# A minibinder against a Nocardioides NIPSNAP family protein

Target, a NIPSNAP family protein from Nocardioides sp. HM61: MITCVIDYTIDPAKTADFERFAAEWIRLVNEHGGQHHGYFLPAEGASDRALALFTFPSLARYEEFRALFGEHPEFIAADRIRDESGCVVRYERTFMRPVFAGDSPTA

Starting binder, 90 residues: PSEAEARRLILELVELEVHRGISVELQAEFASFSDEDLDNVIRAAKRLIRYYKERGDKDSTVATKRVLFVAELLRRRNEEARGGGSAASQ

Backbone model:
């Protein structure tokens, strides 16, 4: 299991565009072999930070998912929401090993 | 930037995204660019996309396609702003 963690800085004036961007990526991840854990937008505190987390069974399966970027029309359209609106000021992507509730660390 | 300088900029942006997992807002990065600057970015991006595709580097291809899209978007907006100004003669 590998979890992609994306730490966003967003434009607070463009949260509607960011929500459209997020909705598309939640759907695309869930439709293409992943499990999206959600987008998390500002409620209290800083107005410009957001998080997204999603998990694939392996890095190899994630790389198969990435092969659709720039090729599949729906993936292209999703990225264009971000790039046309400017709703994402910056993001940092890291890959982490998840520990989920009820998971056994060894078998 | 010249086409050579634009190529270097694209390589730096691709390095950040592909190998560092860091991405920045490209409209802001190109905000001060003239039409000539944007045309140089477009030309450099198209050449790099061909280069990365020929080598099977999908991640760099996608990152460079993003640069191309934003440069073309800003170029089109500049054209529309001039066209809109002309149409405002009424």
């Amino acid at each position: 299991m590998i979890t992609c963690v994306i730490d966003y800085t967003i434009d607070p004036a463009k949260t509607a565009d960011f929500e459209r961007f997020a909705a598309e990526w939640i759907r695309l991840v869930n439709e293409h072999g992943g499990q999206h854990h959600g987008y998390f937008l500002p409620a209290e505190g800083a107005s410009d930070r957001a998080l997204a987390l999603f998990t694939f069974p392996s890095l190899a399966r994630y790389e198969e998912f990435r092969a659709l970027f720039g090729e599949h029309p729906e993936f292209i359209a999703a990225d264009r929401i971000r790039d046309e609106s400017g709703c994402v000021v910056r993001y940092e992507r890291t890959f982490m090993r998840p520990v989920f509730a009820g998971d056994s660390p060894t078998a | 930037p010249s086409e050579a300088e634009a190529r270097r900029l694209i390589l730096e942006l691709v390095e950040l995204e592909v190998h560092r997992g860091i991405s920045v807002e490209l409209q802001a990065e190109f905000a001060s660019f003239s039409d000539e600057d944007l045309d140089n970015v477009i030309r450099a991006a198209k050449r790099l996309i061909r280069y990365y595709k020929e080598r099977g580097d999908k991640d760099s291809t996608v990152a460079t396609k993003r640069v191309l899209f934003v440069a073309e978007l800003l170029r089109r907006r500049n054209e529309e702003a001039r066209g809109g100004g002309s149409a405002a003669s009424q």

The site combined a target strand, Val89 to Arg93, with a neighboring helical surface that included Arg66, Phe69, Arg80, Asp83 and Glu84. A short binder strand paired with the target strand, while binder helix 4 lay across the helical surface. All structures and outcomes here were computed, and none was checked by experiment.

Each trial edited the best design so far, called the reference, and was compared with it. Edits always refer to the binder.

## The paired strands and their flanks

Trial 1, S23G, was predicted to improve binding greatly. In the binder strand, Ser23 had packed against target Tyr91 and hydrogen-bonded to it backbone to backbone. Glycine kept the bond without the packing, and binder Asp59 gained packing against target Arg66. Removing the side chain may have let the strands sit together more comfortably. This design became the reference.

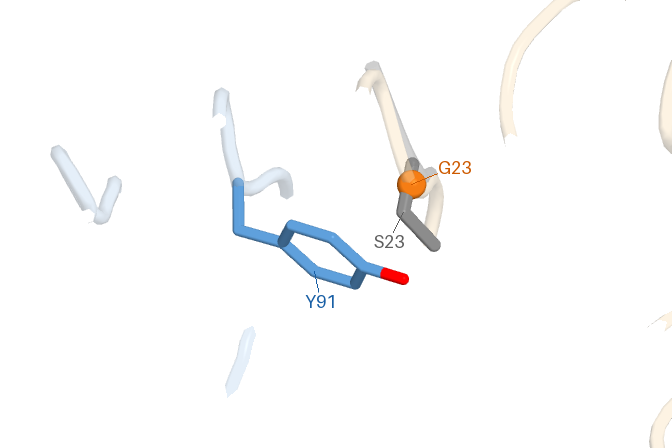
S23G beside target Tyr91, with the old side chain in gray, the new residue in orange and the target in blue. Dashes in these pictures mark polar contacts in a single prediction; the text goes by what most predictions agree on, which may be fewer bonds.

Trial 2, E17L+G21V+D59H, underperformed badly in silico. No reliable placement of the binder emerged. In the reference, Glu17 in helix 1 hydrogen-bonded to target Tyr91 and Arg93, loop residue Gly21 paired with the Arg93 backbone, and Asp59 in helix 4 formed a salt bridge with target Arg66. Losing either acid or crowding the loop could have been responsible.

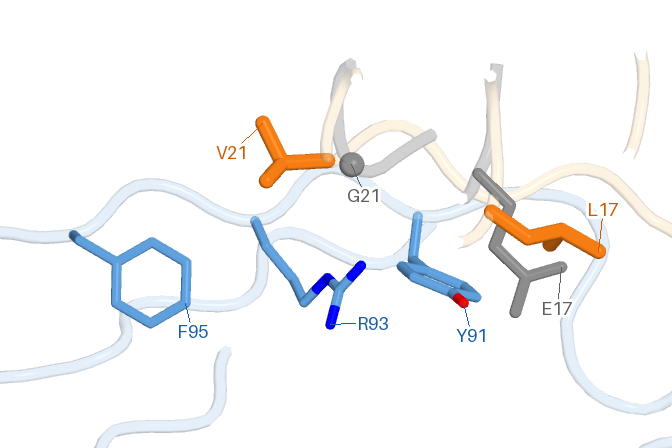
G21V and E17L with target Tyr91, Arg93 and Phe95.

Trial 3, G23M, was expected to give a much weaker binder. The model could not settle on a bound arrangement. Methionine is flexible, but it probably needed more room than was available where Gly23 met the backbone of target Tyr91.

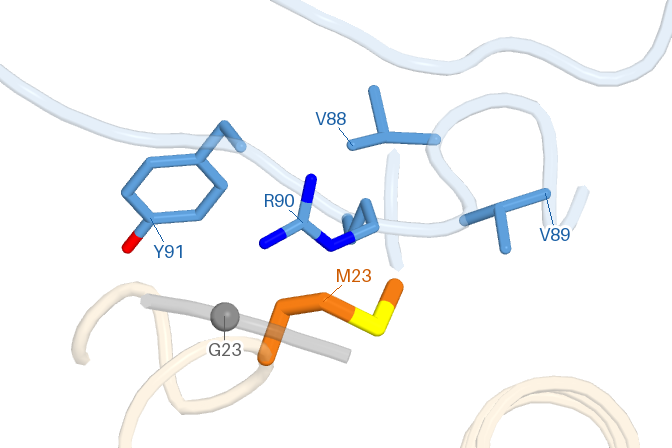
G23M with target Val88, Val89, Arg90 and Tyr91.

Trial 4, G21R, was predicted to destabilize the complex severely. The binder's position became uncertain. Gly21 had bonded to the backbone of target Arg93 from the loop leading into the strand. Glycine allows backbone angles that other residues resist, so arginine may have strained this turn or crowded the target.

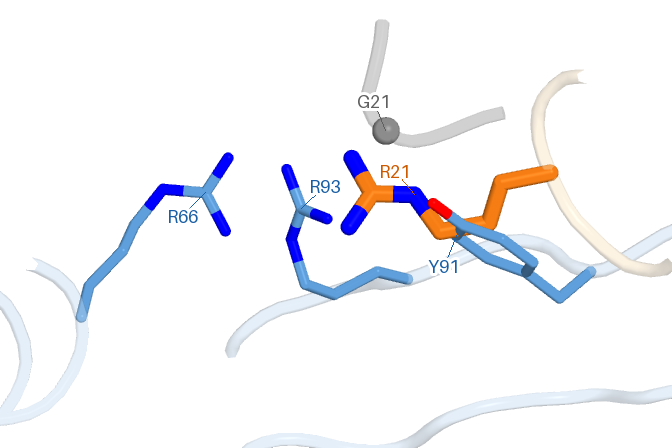
G21R, overlaid on the reference pose, with target Arg66, Tyr91 and Arg93.

Trial 5, V24A, was predicted to impair binding sharply. Val24, in the binder strand, had only grazed target Val89 and Arg90. Ala24 packed on target Gly86 and made backbone bonds with Val88 and Val89, but the pairing had slipped: binder Gly21 now met Tyr91 instead of Arg93, and Gly23 met Val89. Binder Glu17 also lost Arg93, and Ile22 lost Glu92. Valine favors strand geometry and may have held the alignment despite its minimal contact.

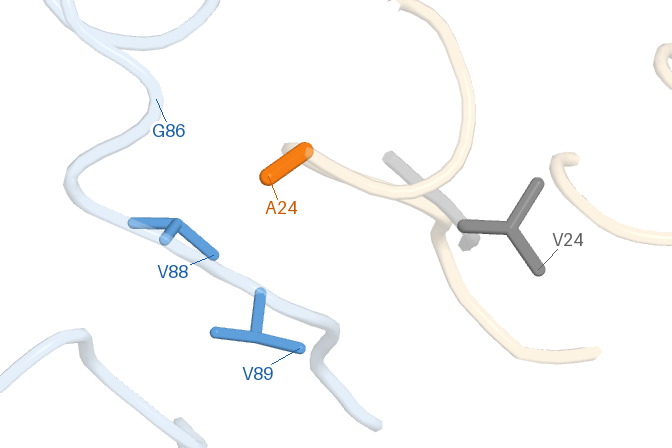
V24A with target Gly86, Val88 and Val89, the reference binder overlaid on the variant's pose.

Trial 6, I22K, underperformed in silico. At this strand position lysine packed on target Glu92 as isoleucine had, but formed no salt bridge with it. Elsewhere, binder Arg66 lost its packing on target Asp83. The branched isoleucine may have supported the strand better, though the contacts explained little.

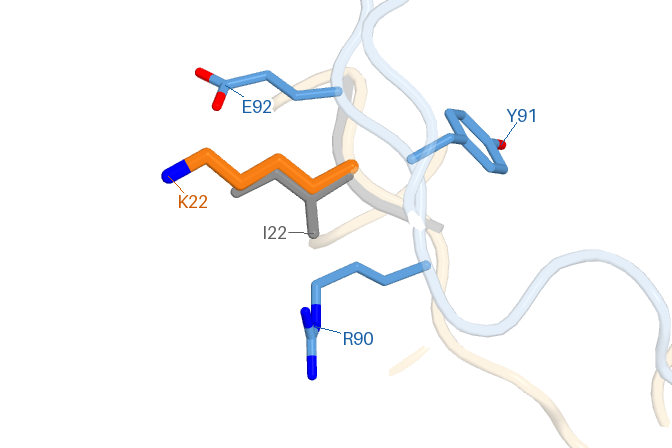
I22K with target Arg90, Tyr91 and Glu92.

## Helix 4 and the helical surface

Trial 7, D59E+R66Y+L73M, was expected to bind far more weakly. It yielded no trustworthy docked structure. In the reference, binder Asp59 and Arg66 formed salt bridges with target Arg66 and Asp83 respectively, and binder Leu73 packed on target Glu84. Tyrosine could not replace the charge pairing with Asp83, a plausible cause, but the three helix 4 edits were not separated.

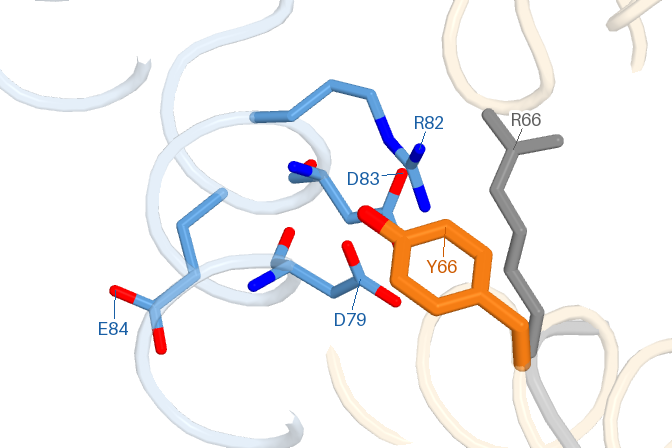
Binder R66Y, overlaid on the reference pose, with target Asp79, Arg82, Asp83 and Glu84.

## The strand and the loop before it

Trial 8, G23Y, was predicted to impair binding severely. Where Gly23 had paired with target Tyr91, the model now offered no dependable arrangement. As with methionine, bulk was the likely problem, since a rigid ring is hard to fit between closely approaching chains.

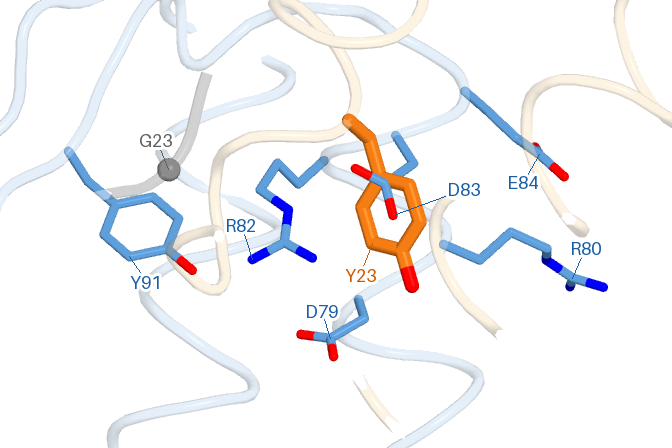
G23Y, overlaid on the reference pose, with target Asp79, Arg80, Arg82, Asp83, Glu84 and Tyr91.

In trial 9, G23V was predicted to destabilize the complex greatly. Valine packed on target Tyr91, but its backbone bond moved to Val89. Binder Glu17 lost its bonds to Tyr91 and Arg93, and Glu25 lost its packing on Gly86. A new salt bridge from binder Lys65 to target Glu71 did not compensate. Even a strand-favoring side chain apparently displaced the pairing. With serine, methionine and tyrosine also behind glycine, space seemed to govern this position.

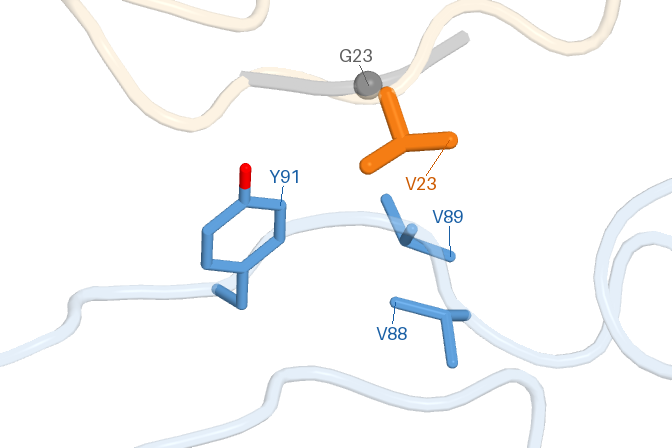
G23V with target Val88, Val89 and Tyr91, the reference binder overlaid on the variant's pose.

Trial 10, G21D, fell far short of the reference in silico. An acid near target Arg93 might have offered a salt bridge, yet no credible complex emerged. Because both a positive and a negative residue had fared poorly here, the loop probably depended on glycine's small size or backbone freedom.

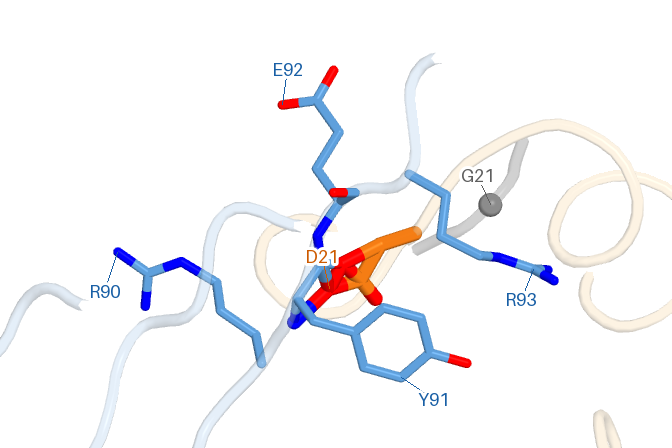
G21D with target Arg90, Tyr91, Glu92 and Arg93.

## The end of helix 1

Trial 11, V18E, was expected to produce a weaker binder. Val18 had just brushed target Arg93, and glutamate made no consistent target contact despite its complementary charge. The cost may have arisen within the binder, where valine could have helped pack the helix.

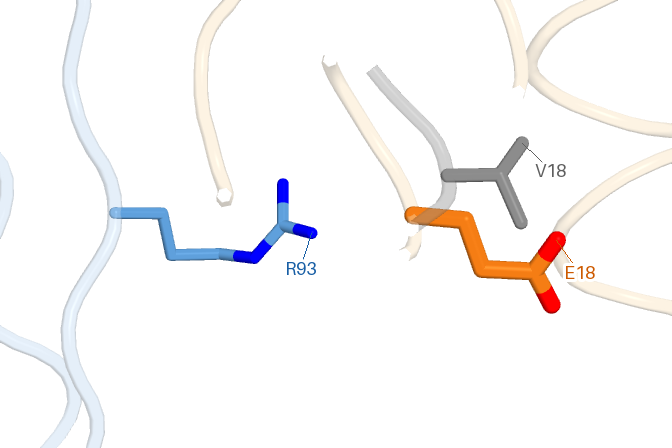
V18E with target Arg93.

Trial 12, R20Q, left predicted binding essentially unchanged. Both residues made only marginal contact with target Arg93, although binder Ile22 lost its packing on Glu92 in the variant. The positive charge at position 20 seemed to matter little, and the reference kept its arginine.

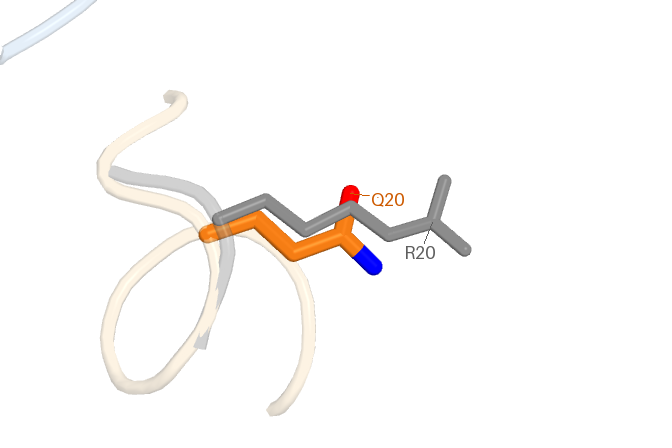
R20Q, with no target residue near enough to be drawn.

## The loops on either side of the strand

Trial 13, G21L+I22A+E25N, was predicted to impair binding heavily. The binder could not be placed with confidence. The edits altered the Gly21 pairing with target Arg93, the Ile22 packing on Glu92, and Glu25, which lay against Gly86, Val88 and Val89. Replacing Gly21 was a likely cause given trials 4 and 10, but this trial could not assign blame.

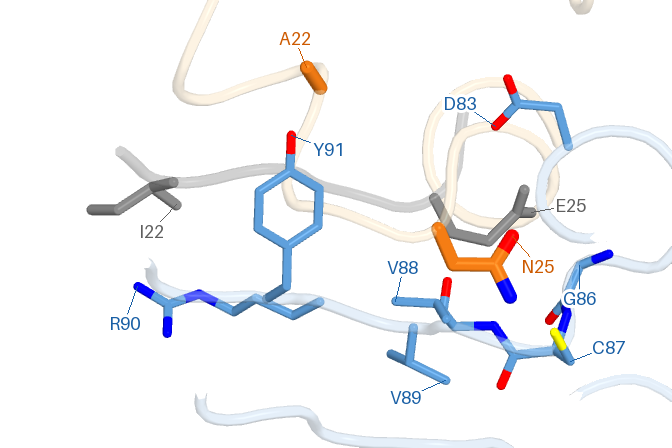
E25N and I22A, overlaid on the reference pose, with target Asp83, Gly86, Cys87, Val88, Val89, Arg90 and Tyr91.

Trial 14, E25N alone, was predicted to stabilize the complex. In the loop after the strand, asparagine kept the backbone bond and packing with target Val89. It gave up packing on Gly86 and Val88 but hydrogen-bonded to the Gly86 backbone. Its short, neutral amide can donate a hydrogen bond, which glutamate normally cannot, and this probably suited the target's loop. The result pointed to G21L, I22A or both as the trouble in trial 13. E25N joined S23G in the reference.

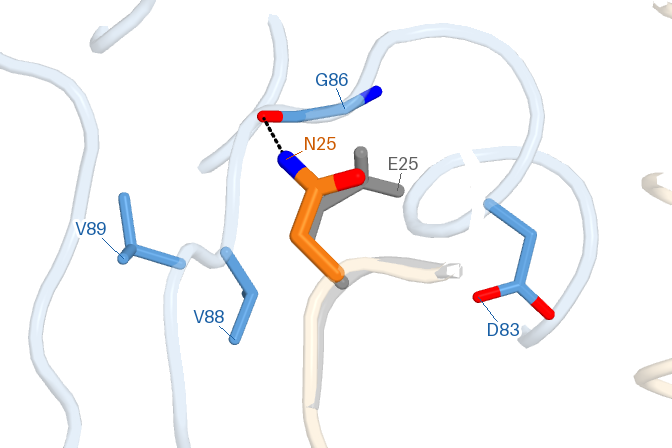
E25N with target Asp83, Gly86, Val88 and Val89.

## Helices 1 and 4

Trial 15, E17D+V62T+F69W, outperformed the reference in silico. In helix 1, Asp17 retained the hydrogen bonds to target Tyr91 and Arg93 and added a salt bridge with Arg93. In helix 4, Thr62 kept valine's packing on target Phe69, added packing on Gly70 and hydrogen-bonded to its backbone, as a hydroxyl allows. Binder Trp69 covered target Arg80, Asp83 and Glu84 as phenylalanine had, with a larger ring. Any of these could have contributed, and all three were carried forward.

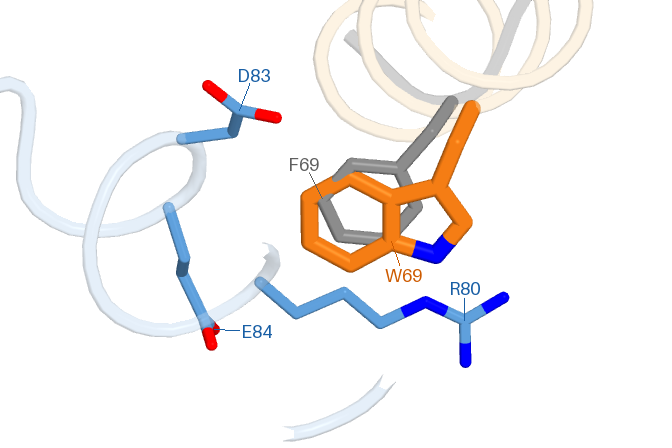
Binder F69W with target Arg80, Asp83 and Glu84.

Trial 16, W69D, was predicted to impair binding. Aspartate formed a salt bridge with target Arg80 but lost the ring's packing across Arg80, Asp83 and Glu84. Although charged, these residues also present carbon surfaces, and covering them seemed worth more than one ion pair. The added negative charge may also have sat poorly near the two target acids. Trp69 was retained.

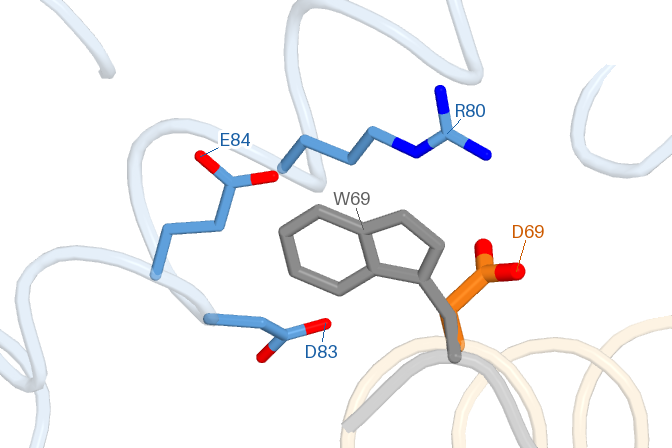
W69D with target Arg80, Asp83 and Glu84.

## What the predictions favor

The best design overall came from trial 15 and carried E17D+S23G+E25N+V62T+F69W. It was expected to be a much stronger binder than the starting design, and its interface was modeled with confidence.

Final binder: PSEAEARRLILELVELDVHRGIGVNLQAEFASFSDEDLDNVIRAAKRLIRYYKERGDKDSTTATKRVLWVAELLRRRNEEARGGGSAASQ

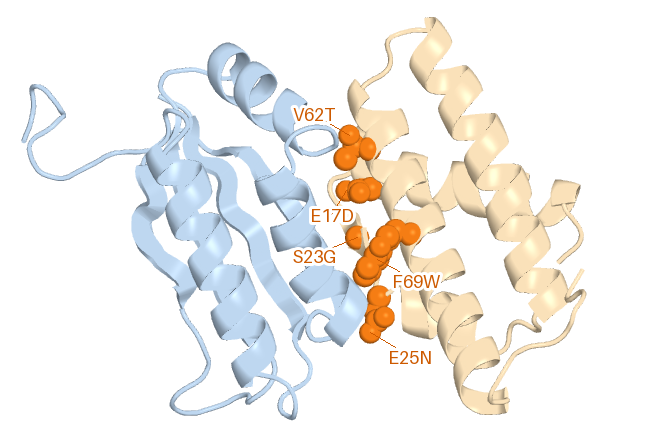
The whole final complex, with the target in pale blue, the binder in pale orange and side chains that differ from the start as orange spheres.

Along the target strand, the predictions favored backbone pairing in a fixed alignment: binder Gly21 with Arg93, Gly23 with Tyr91, and Asn25 with Val89. Position 25 suited a short amide that could bond to target Gly86. The branched Ile22 and Val24, together with Val18, were worth keeping despite modest contacts, whereas position 20 tolerated glutamine. An acid at position 17 linked target Tyr91 and Arg93.

On the helical surface, the favored design placed an aromatic ring at binder position 69 over target Arg80, Asp83 and Glu84, with Val70 and Leu73 packing alongside. Binder Asp59 and Arg66 supplied complementary charges for target Arg66 and Asp83, and Thr62 reached the Gly70 backbone, although none of these three was tested alone.

The predictions argued against any side chain tried at positions 21 and 23, against edits that shifted the strand pairing, and against trading aromatic packing for a lone salt bridge.